# Reviewing a nanobody against LAMTOR4 from Nitzschia inconspicua

This site asks a binder to cover greasy side chains while accommodating the polar groups mixed in among them. It spans loop, strand and helix, with leucines lying close to amides, charges and backbone groups that need hydrogen-bond partners. The target is late endosomal/lysosomal adaptor and MAPK and MTOR activator 4 (LAMTOR4) from Nitzschia inconspicua, and the binder is a 120-residue nanobody. All structures and changes in binding here are a computer model's predictions, not measurements.

Target sequence: MNDAASSTTNAMMNLELHPVPGQDGYVVLDLRGNLLQSDDKISLNDVTVLYQMLVASASLDRQHIPASSQKRLIVSFDTCNYNVARDANHIYIVKTVKNQ

Starting nanobody: QVQLQESGGGLVQAGGSLRLSCAASGSRLVFPERGWYRQAPGKEREQVAGISRDGSTNYADSVKGRFTISRDNDTVYLQMNSLKPEDTAVYYCAALTIRVGLGIEEINYWGQGTQVTVSS

Modelled complex:
Amino acid sequence: MNDAASSTTNAMMNLELHPVPGQDGYVVLDLRGNLLQSDDKISLNDVTVLYQMLVASASLDRQHIPASSQKRLIVSFDTCNYNVARDANHIYIVKTVKNQ
Amino acid sequence: QVQLQESGGGLVQAGGSLRLSCAASGSRLVFPERGWYRQAPGKEREQVAGISRDGSTNYADSVKGRFTISRDNDTVYLQMNSLKPEDTAVYYCAALTIRVGLGIEEINYWGQGTQVTVSS
Repeated sequence: MNDAASSTTNAMMNLELHPVPGQDGYVVLDLRGNLLQSDDKISLNDVTVLYQMLVASASLDRQHIPASSQKRLIVSFDTCNYNVARDANHIYIVKTVKNQ
Repeated sequence: QVQLQESGGGLVQAGGSLRLSCAASGSRLVFPERGWYRQAPGKEREQVAGISRDGSTNYADSVKGRFTISRDNDTVYLQMNSLKPEDTAVYYCAALTIRVGLGIEEINYWGQGTQVTVSS
């Protein structure tokens, strides 16, 4: 949605033009899960699972850590990481390869 | 809200050409699939042409060689050549988007349609 009329407007990170080191796939969603950008290297099934994990993580014990303070969710495997981050308007899912 | 707006329809004589355009606005959504459908009176709606994000195209047999789908950013075009009276229909543009949640949801958006009439 292009209604950037407020001071809280966030520019959508352009992971196509400015990939992070080791990037081997990315997706950008809005907060409702609508697909905004993708390089098509992460399957839709994996995107769905990672989205669900992010949503579920908001149910962690908030007595001690508010959900709004969450910076990222990292799902780590032997060969790759999935980084899931949220800003005010977008969810970013980035796959990075491990091999250094 | 996603809005799809067709333009370029009208009346043309058989053998003539028309170019339809479909602009998508009101959203930053990715549309993995865009396409054109048509519906003639008394007939079921049928897909005429489709185009994927990677540029792959597909066509109904009845229009192969005569119609060409293309896209330029948020606008999709249908070039219709060698038109025949049986091409007379309301033409709808369509866009498919994806939403993830409990599962994967495919959401179709439709334009309001543009009339194409081919006189003999």

Numbering runs sequentially along each chain and follows no antibody scheme. At the start, the binder's CDR1 lies along target residues 34 to 37, and CDR2 reaches target D40. CDR3 stretches from the loop around target G33 to the helical surface between target L44 and Q52. Every swap is in the binder, and each mutant is compared with the parent sequence, meaning the best design so far.

## 1. Position 30

This mutant changes V to T at position 30 in CDR1. The valine rests against target L35, L36 and Q37 and forms a backbone-to-backbone hydrogen bond with L35.

The modelled interface is essentially unchanged, and the parent sequence stays. Threonine hydrogen-bonds to the backbone of target L36 in place of valine's contacts, so the gain and losses may roughly cancel.

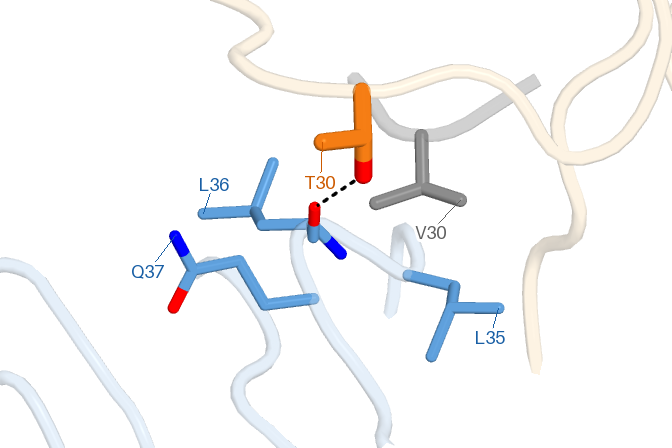
V to T at position 30 beside target L35, L36 and Q37, with the old side chain gray, the new one orange and target residues blue, as in all close-ups. In every panel, a dashed line is a polar contact in that particular model; the description keeps to bonds found in a majority of the models.

## 2. Positions 28, 97 and 103

The swaps are R to V at position 28, T to S at position 97 and G to A at position 103. Binder R28 leans on target M12, T97 has no consistent target contact, and G103 only grazes target T48 and Q52.

The combination is computed to be strongly unfavorable and is dropped. The model cannot place this mutant reliably, and no single swap can be blamed.

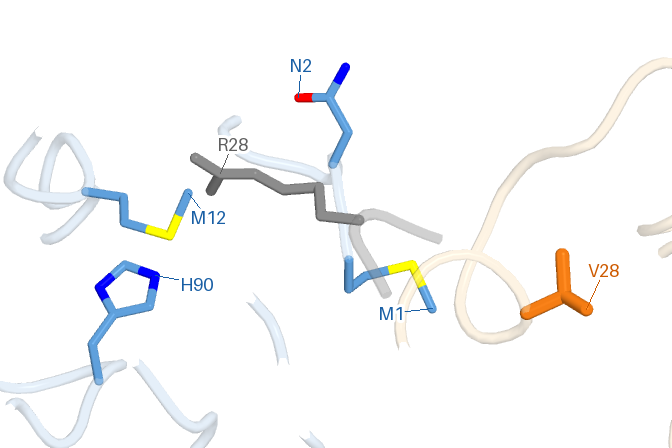
R to V at position 28, with the mutant overlaid on the parent's pose near target M1, N2, M12 and H90.

## 3. Position 101

In CDR3, the swap is G to T at position 101. The glycine's backbone hydrogen-bonds to target Q52.

This is predicted to diminish binding, so glycine stays. The mutant's position on the target is uncertain. Glycine permits backbone angles that other residues resist, and the loop may rely on that freedom.

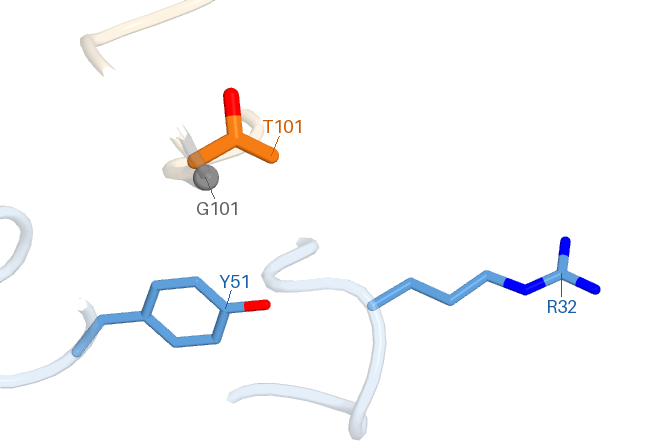
G to T at position 101, shown with target R32 and Y51.

## 4. Position 99

Here the swap is R to L at position 99, where the arginine lies against target G33 and N34.

The modelled interface deteriorates sharply, and the swap is discarded. With no dependable pose, the cause is open, but a branched hydrocarbon may be a poor substitute for a long, polar-tipped side chain beside this loop.

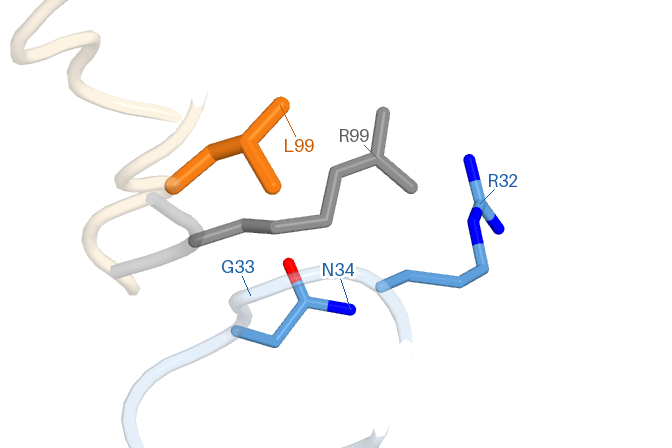
R to L at position 99 beside target R32, G33 and N34.

## 5. Position 98

This mutant carries I to F at position 98. The isoleucine touches target L35 and L44, and its backbone hydrogen-bonds with that of L35.

The swap is predicted to boost binding, and the mutant becomes the parent sequence. Phenylalanine keeps the backbone bond and the contact with L44, though it no longer packs against L35. The ring may fit the leucine surface well, but the contacts alone do not explain the gain.

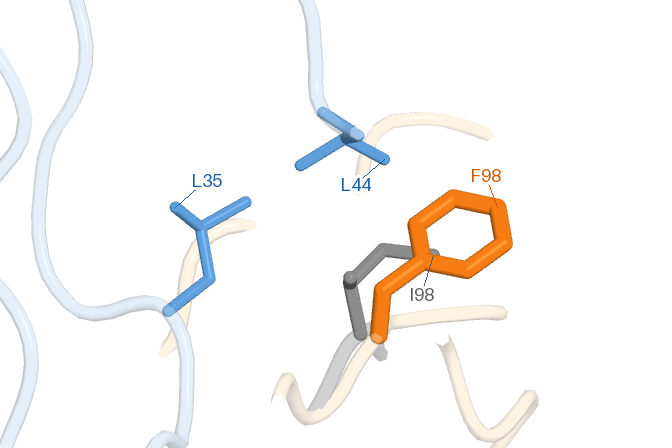
I to F at position 98 next to target L35 and L44.

## 6. Positions 53, 103 and 107

The swaps are R to K at position 53, G to F at position 103 and I to F at position 107. Binder R53 forms a salt bridge with target D40 and a hydrogen bond to the backbone of target S38. Binder G103 skims target T48 and Q52, while I107 skims target N34.

Predicted binding diminishes greatly, leaving the parent sequence in place. No reliable pose emerges. Lysine keeps the charge but lacks arginine's broad hydrogen-bonding head, although either new ring could equally be responsible.

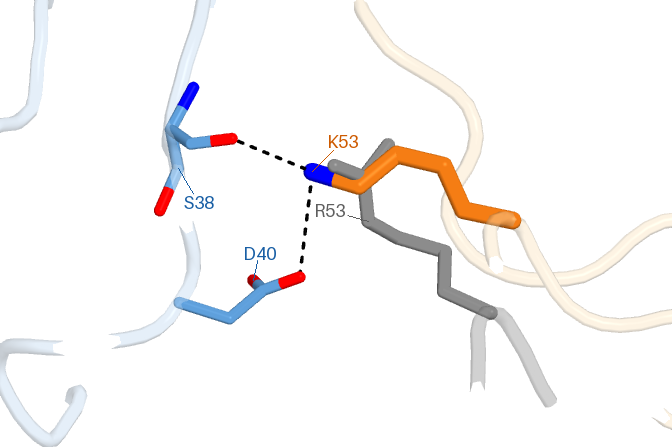
R to K at position 53 near target S38 and D40.

## 7. Position 102

The swap is L to G at position 102, a residue that hydrogen-bonds to target Q52 through its backbone.

The result is computed to be about neutral, and leucine is retained. Glycine makes the same bond, which suggests that the leucine side chain contributes little.

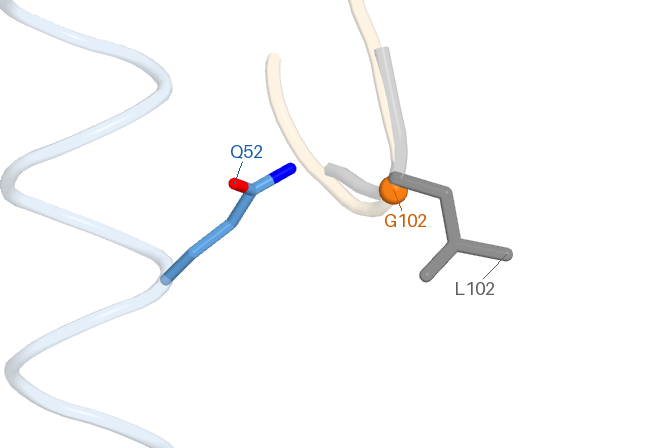
L to G at position 102 beside target Q52.

## 8. Position 99

This mutant has R to S at position 99. In the current parent, the arginine contacts target G33 and N34 and sits near target R32, another positive charge.

Serine is computed to be highly unfavorable and is not kept. The pose is again uncertain. Any relief of charge repulsion seems outweighed, and since leucine also fared badly, the position may need both length and polarity.

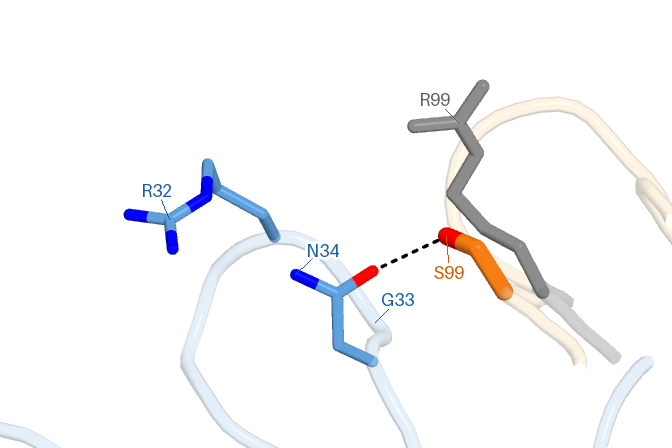
R to S at position 99 beside target R32, G33 and N34.

## 9. Position 28

The swap is R to M at position 28. The arginine now makes only glancing contact with target M12, L36 and H90.

The modelled interface deteriorates, so arginine remains. Methionine still brushes M12 and L36 but not H90. Such faint contacts offer little explanation.

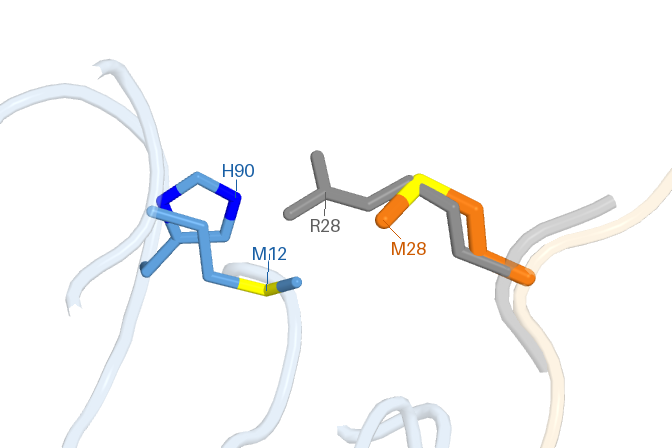
R to M at position 28 near target M12 and H90.

## 10. Positions 32, 98 and 102

This mutant combines P to I at position 32, F to V at position 98 and L to P at position 102. Binder P32 grazes target L35, while F98 touches target L44 and bonds to the backbone of L35. The backbone of binder L102 bonds to target Q52.

The modelled interface improves, and all three swaps enter the parent sequence. Binder I32 has no persistent target contact. V98 touches both target leucines, though its backbone bond is absent from this prediction, and P102 keeps the bond to Q52. Proline might stiffen CDR3 usefully, but the credit cannot be divided among the swaps.

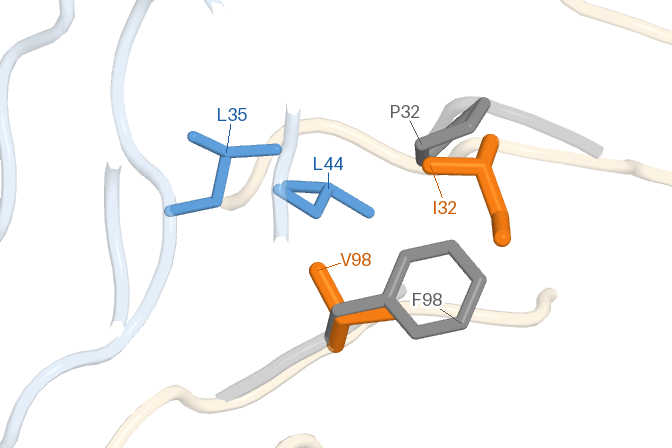
F to V at position 98 and P to I at position 32, shown with target L35 and L44.

## 11. Position 29

In CDR1, the swap is L to Y at position 29. This binder leucine rests on target N34.

Tyrosine is computed to be favorable and is carried forward. It keeps that contact, hydrogen-bonds to N34 and also lies against target L36. A ring with a hydroxyl plausibly suits a patch where an amide sits near a leucine.

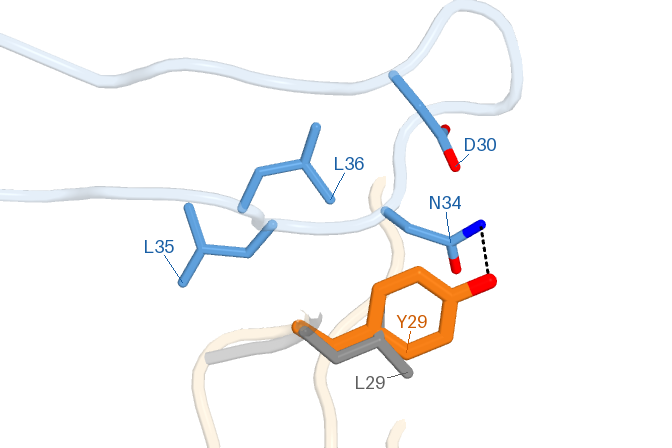
L to Y at position 29 among target D30, N34, L35 and L36.

## 12. Positions 53, 100 and 103

The swaps are R to P at position 53, V to G at position 100 and G to N at position 103. Binder R53 engages target S38 and D40, and G103 lightly touches target T48 and Q52. Binder V100 nestles among target L29, G33, V47, T48 and Y51, with a backbone bond to G33.

Together they are predicted to diminish binding severely, and none is kept. The mutant has no trustworthy pose. Losing both a salt bridge and a well-enclosed hydrophobic side chain is a likely cause, though the effects are not separated.

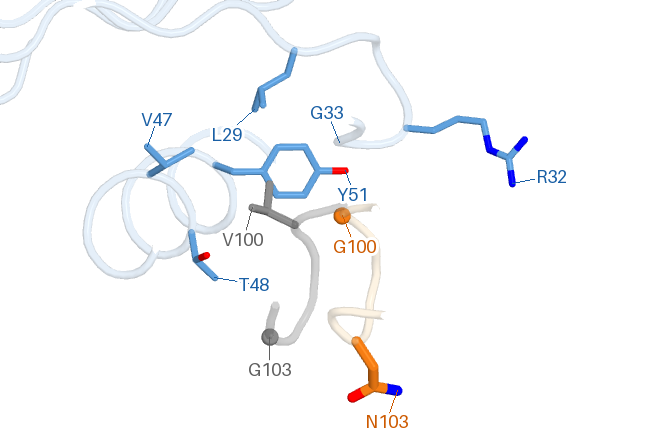
V to G at position 100 and G to N at position 103, overlaid on the parent's pose with target L29, R32, G33, V47, T48 and Y51.

## 13. Positions 30, 99 and 101

This mutant carries V to Y at position 30, R to Q at position 99 and G to Y at position 101. Binder V30 lies along target L35 to Q37, R99 lies along target R32 to N34, and G101 bonds to target Q52.

The set is computed to be unfavorable, and the parent sequence stands. Binder Y30 extends to target S38 and D40, hydrogen-bonds to D40 and shifts its backbone bond from L35 to L36. Binder Q99 bonds to the backbone of target R32 and still touches G33 and N34. Binder Y101 contacts target Y51, Q52 and V55 but loses the bond to Q52.

Meanwhile, binder V100 gains a backbone hydrogen bond to target T48 and loses contact with Y51. The added contacts may come at the cost of the original fit.

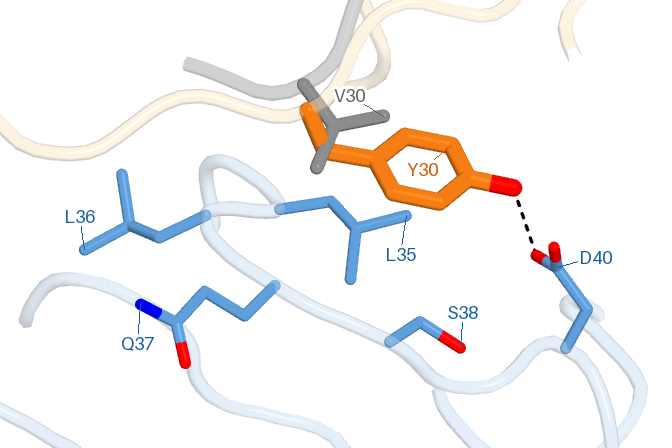
V to Y at position 30 alongside target L35, L36, Q37, S38 and D40.

## 14. Position 29

The swap is Y to N at position 29, where tyrosine hydrogen-bonds to target N34 and lies against N34 and L36.

Asparagine is predicted to diminish binding, so tyrosine stays. The shorter side chain only brushes target N34, L35 and L36, while binder R28 settles against target M12. Polarity alone seems insufficient without the ring's reach and surface.

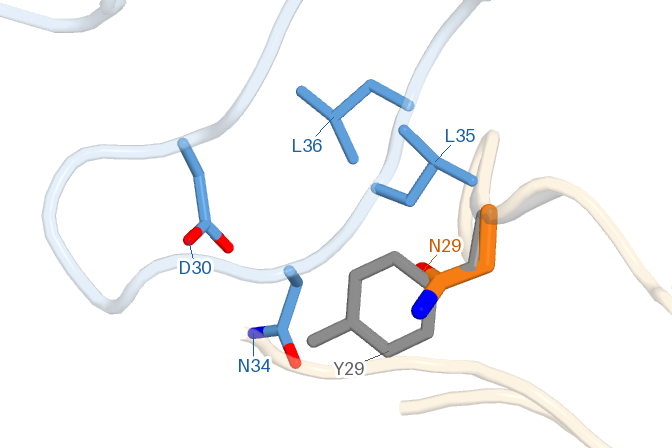
Y to N at position 29 among target D30, N34, L35 and L36.

## 15. Position 30

V to T at position 30 is now made in the current parent. Valine still touches target L35, L36 and Q37 and bonds to the backbone of L35.

This time the modelled interface deteriorates, and valine is kept. Threonine preserves both interactions with L35 and bonds to the backbone of L36, but no longer packs against L36 or Q37. Binder R53 also loses its bond to target S38. The same swap was neutral earlier, so its cost appears to depend on the surrounding sequence.

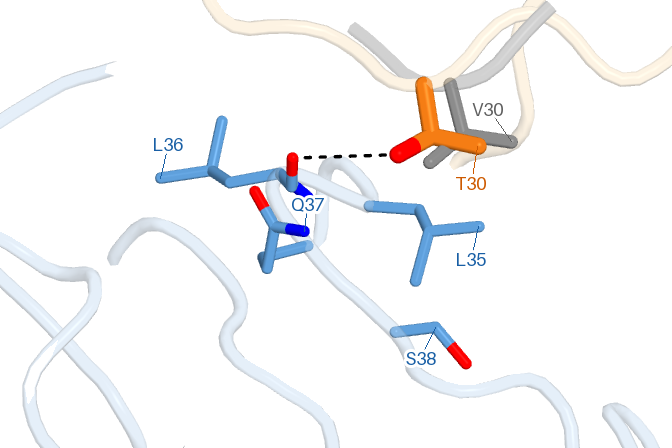
V to T at position 30 beside target L35, L36, Q37 and S38.

## 16. Position 30

This mutant has V to S at position 30, replacing the valine that spans target L35 to Q37.

The swap is computed to be unfavorable and is set aside. Serine retains the backbone bond and touches L35 and L36, but loses Q37. Its smaller, polar side chain probably covers this stretch less well.

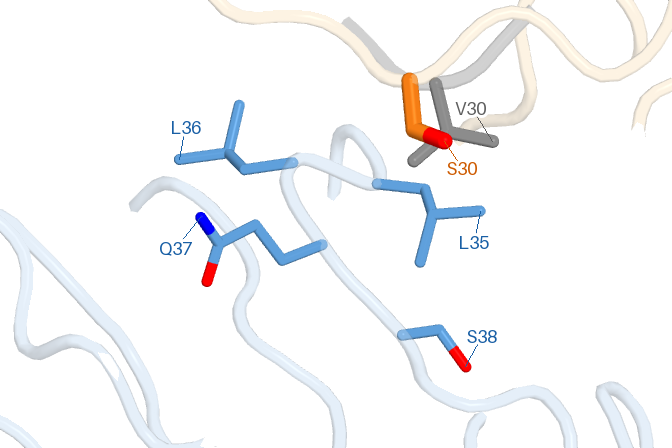
V to S at position 30 beside target L35, L36, Q37 and S38.

## What this target wants

The best design overall is mutant 11: QVQLQESGGGLVQAGGSLRLSCAASGSRYVFIERGWYRQAPGKEREQVAGISRDGSTNYADSVKGRFTISRDNDTVYLQMNSLKPEDTAVYYCAALTVRVGPGIEEINYWGQGTQVTVSS

It differs from the start by L to Y at position 29, P to I at position 32, I to V at position 98 and L to P at position 102. Its predicted binding is far better than the starting nanobody's, with moderate confidence in the modelled interface.

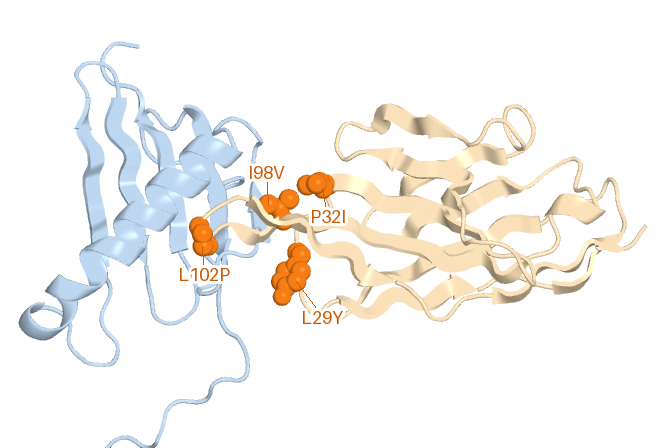
The whole final complex, with the target pale blue, the binder pale orange and side chains that differ from the start as orange spheres.

The predictions favor a binder that pairs its backbone with the target's: in the final model, binder V30 and V98 bond to target L35, and binder V100 to target G33. Hydrophobic side chains fill in around these bonds. Valine is preferred at position 30, and valine or phenylalanine serves at 98 against target L44. Binder V100 sits between target L29 and the helix, and binder I104 covers target L44 and N45, though neither was tested alone.

At the polar edges, the predictions favor tyrosine at binder position 29 for target N34 and L36, and arginine at 99 despite nearby target R32. Binder R53 supplies the salt bridge to target D40, but was only changed alongside other residues. Near target Q52, glycine is preferred at binder position 101, while 102 works through its backbone and accepts leucine, glycine or proline.

The swaps to avoid, by these predictions, are leucine or serine at 99, threonine at 101, methionine at 28 and small polar residues at 29 or 30. Every mutant that replaced binder G103 also fared much worse in the model, always with other swaps present, so keeping that glycine is the cautious choice.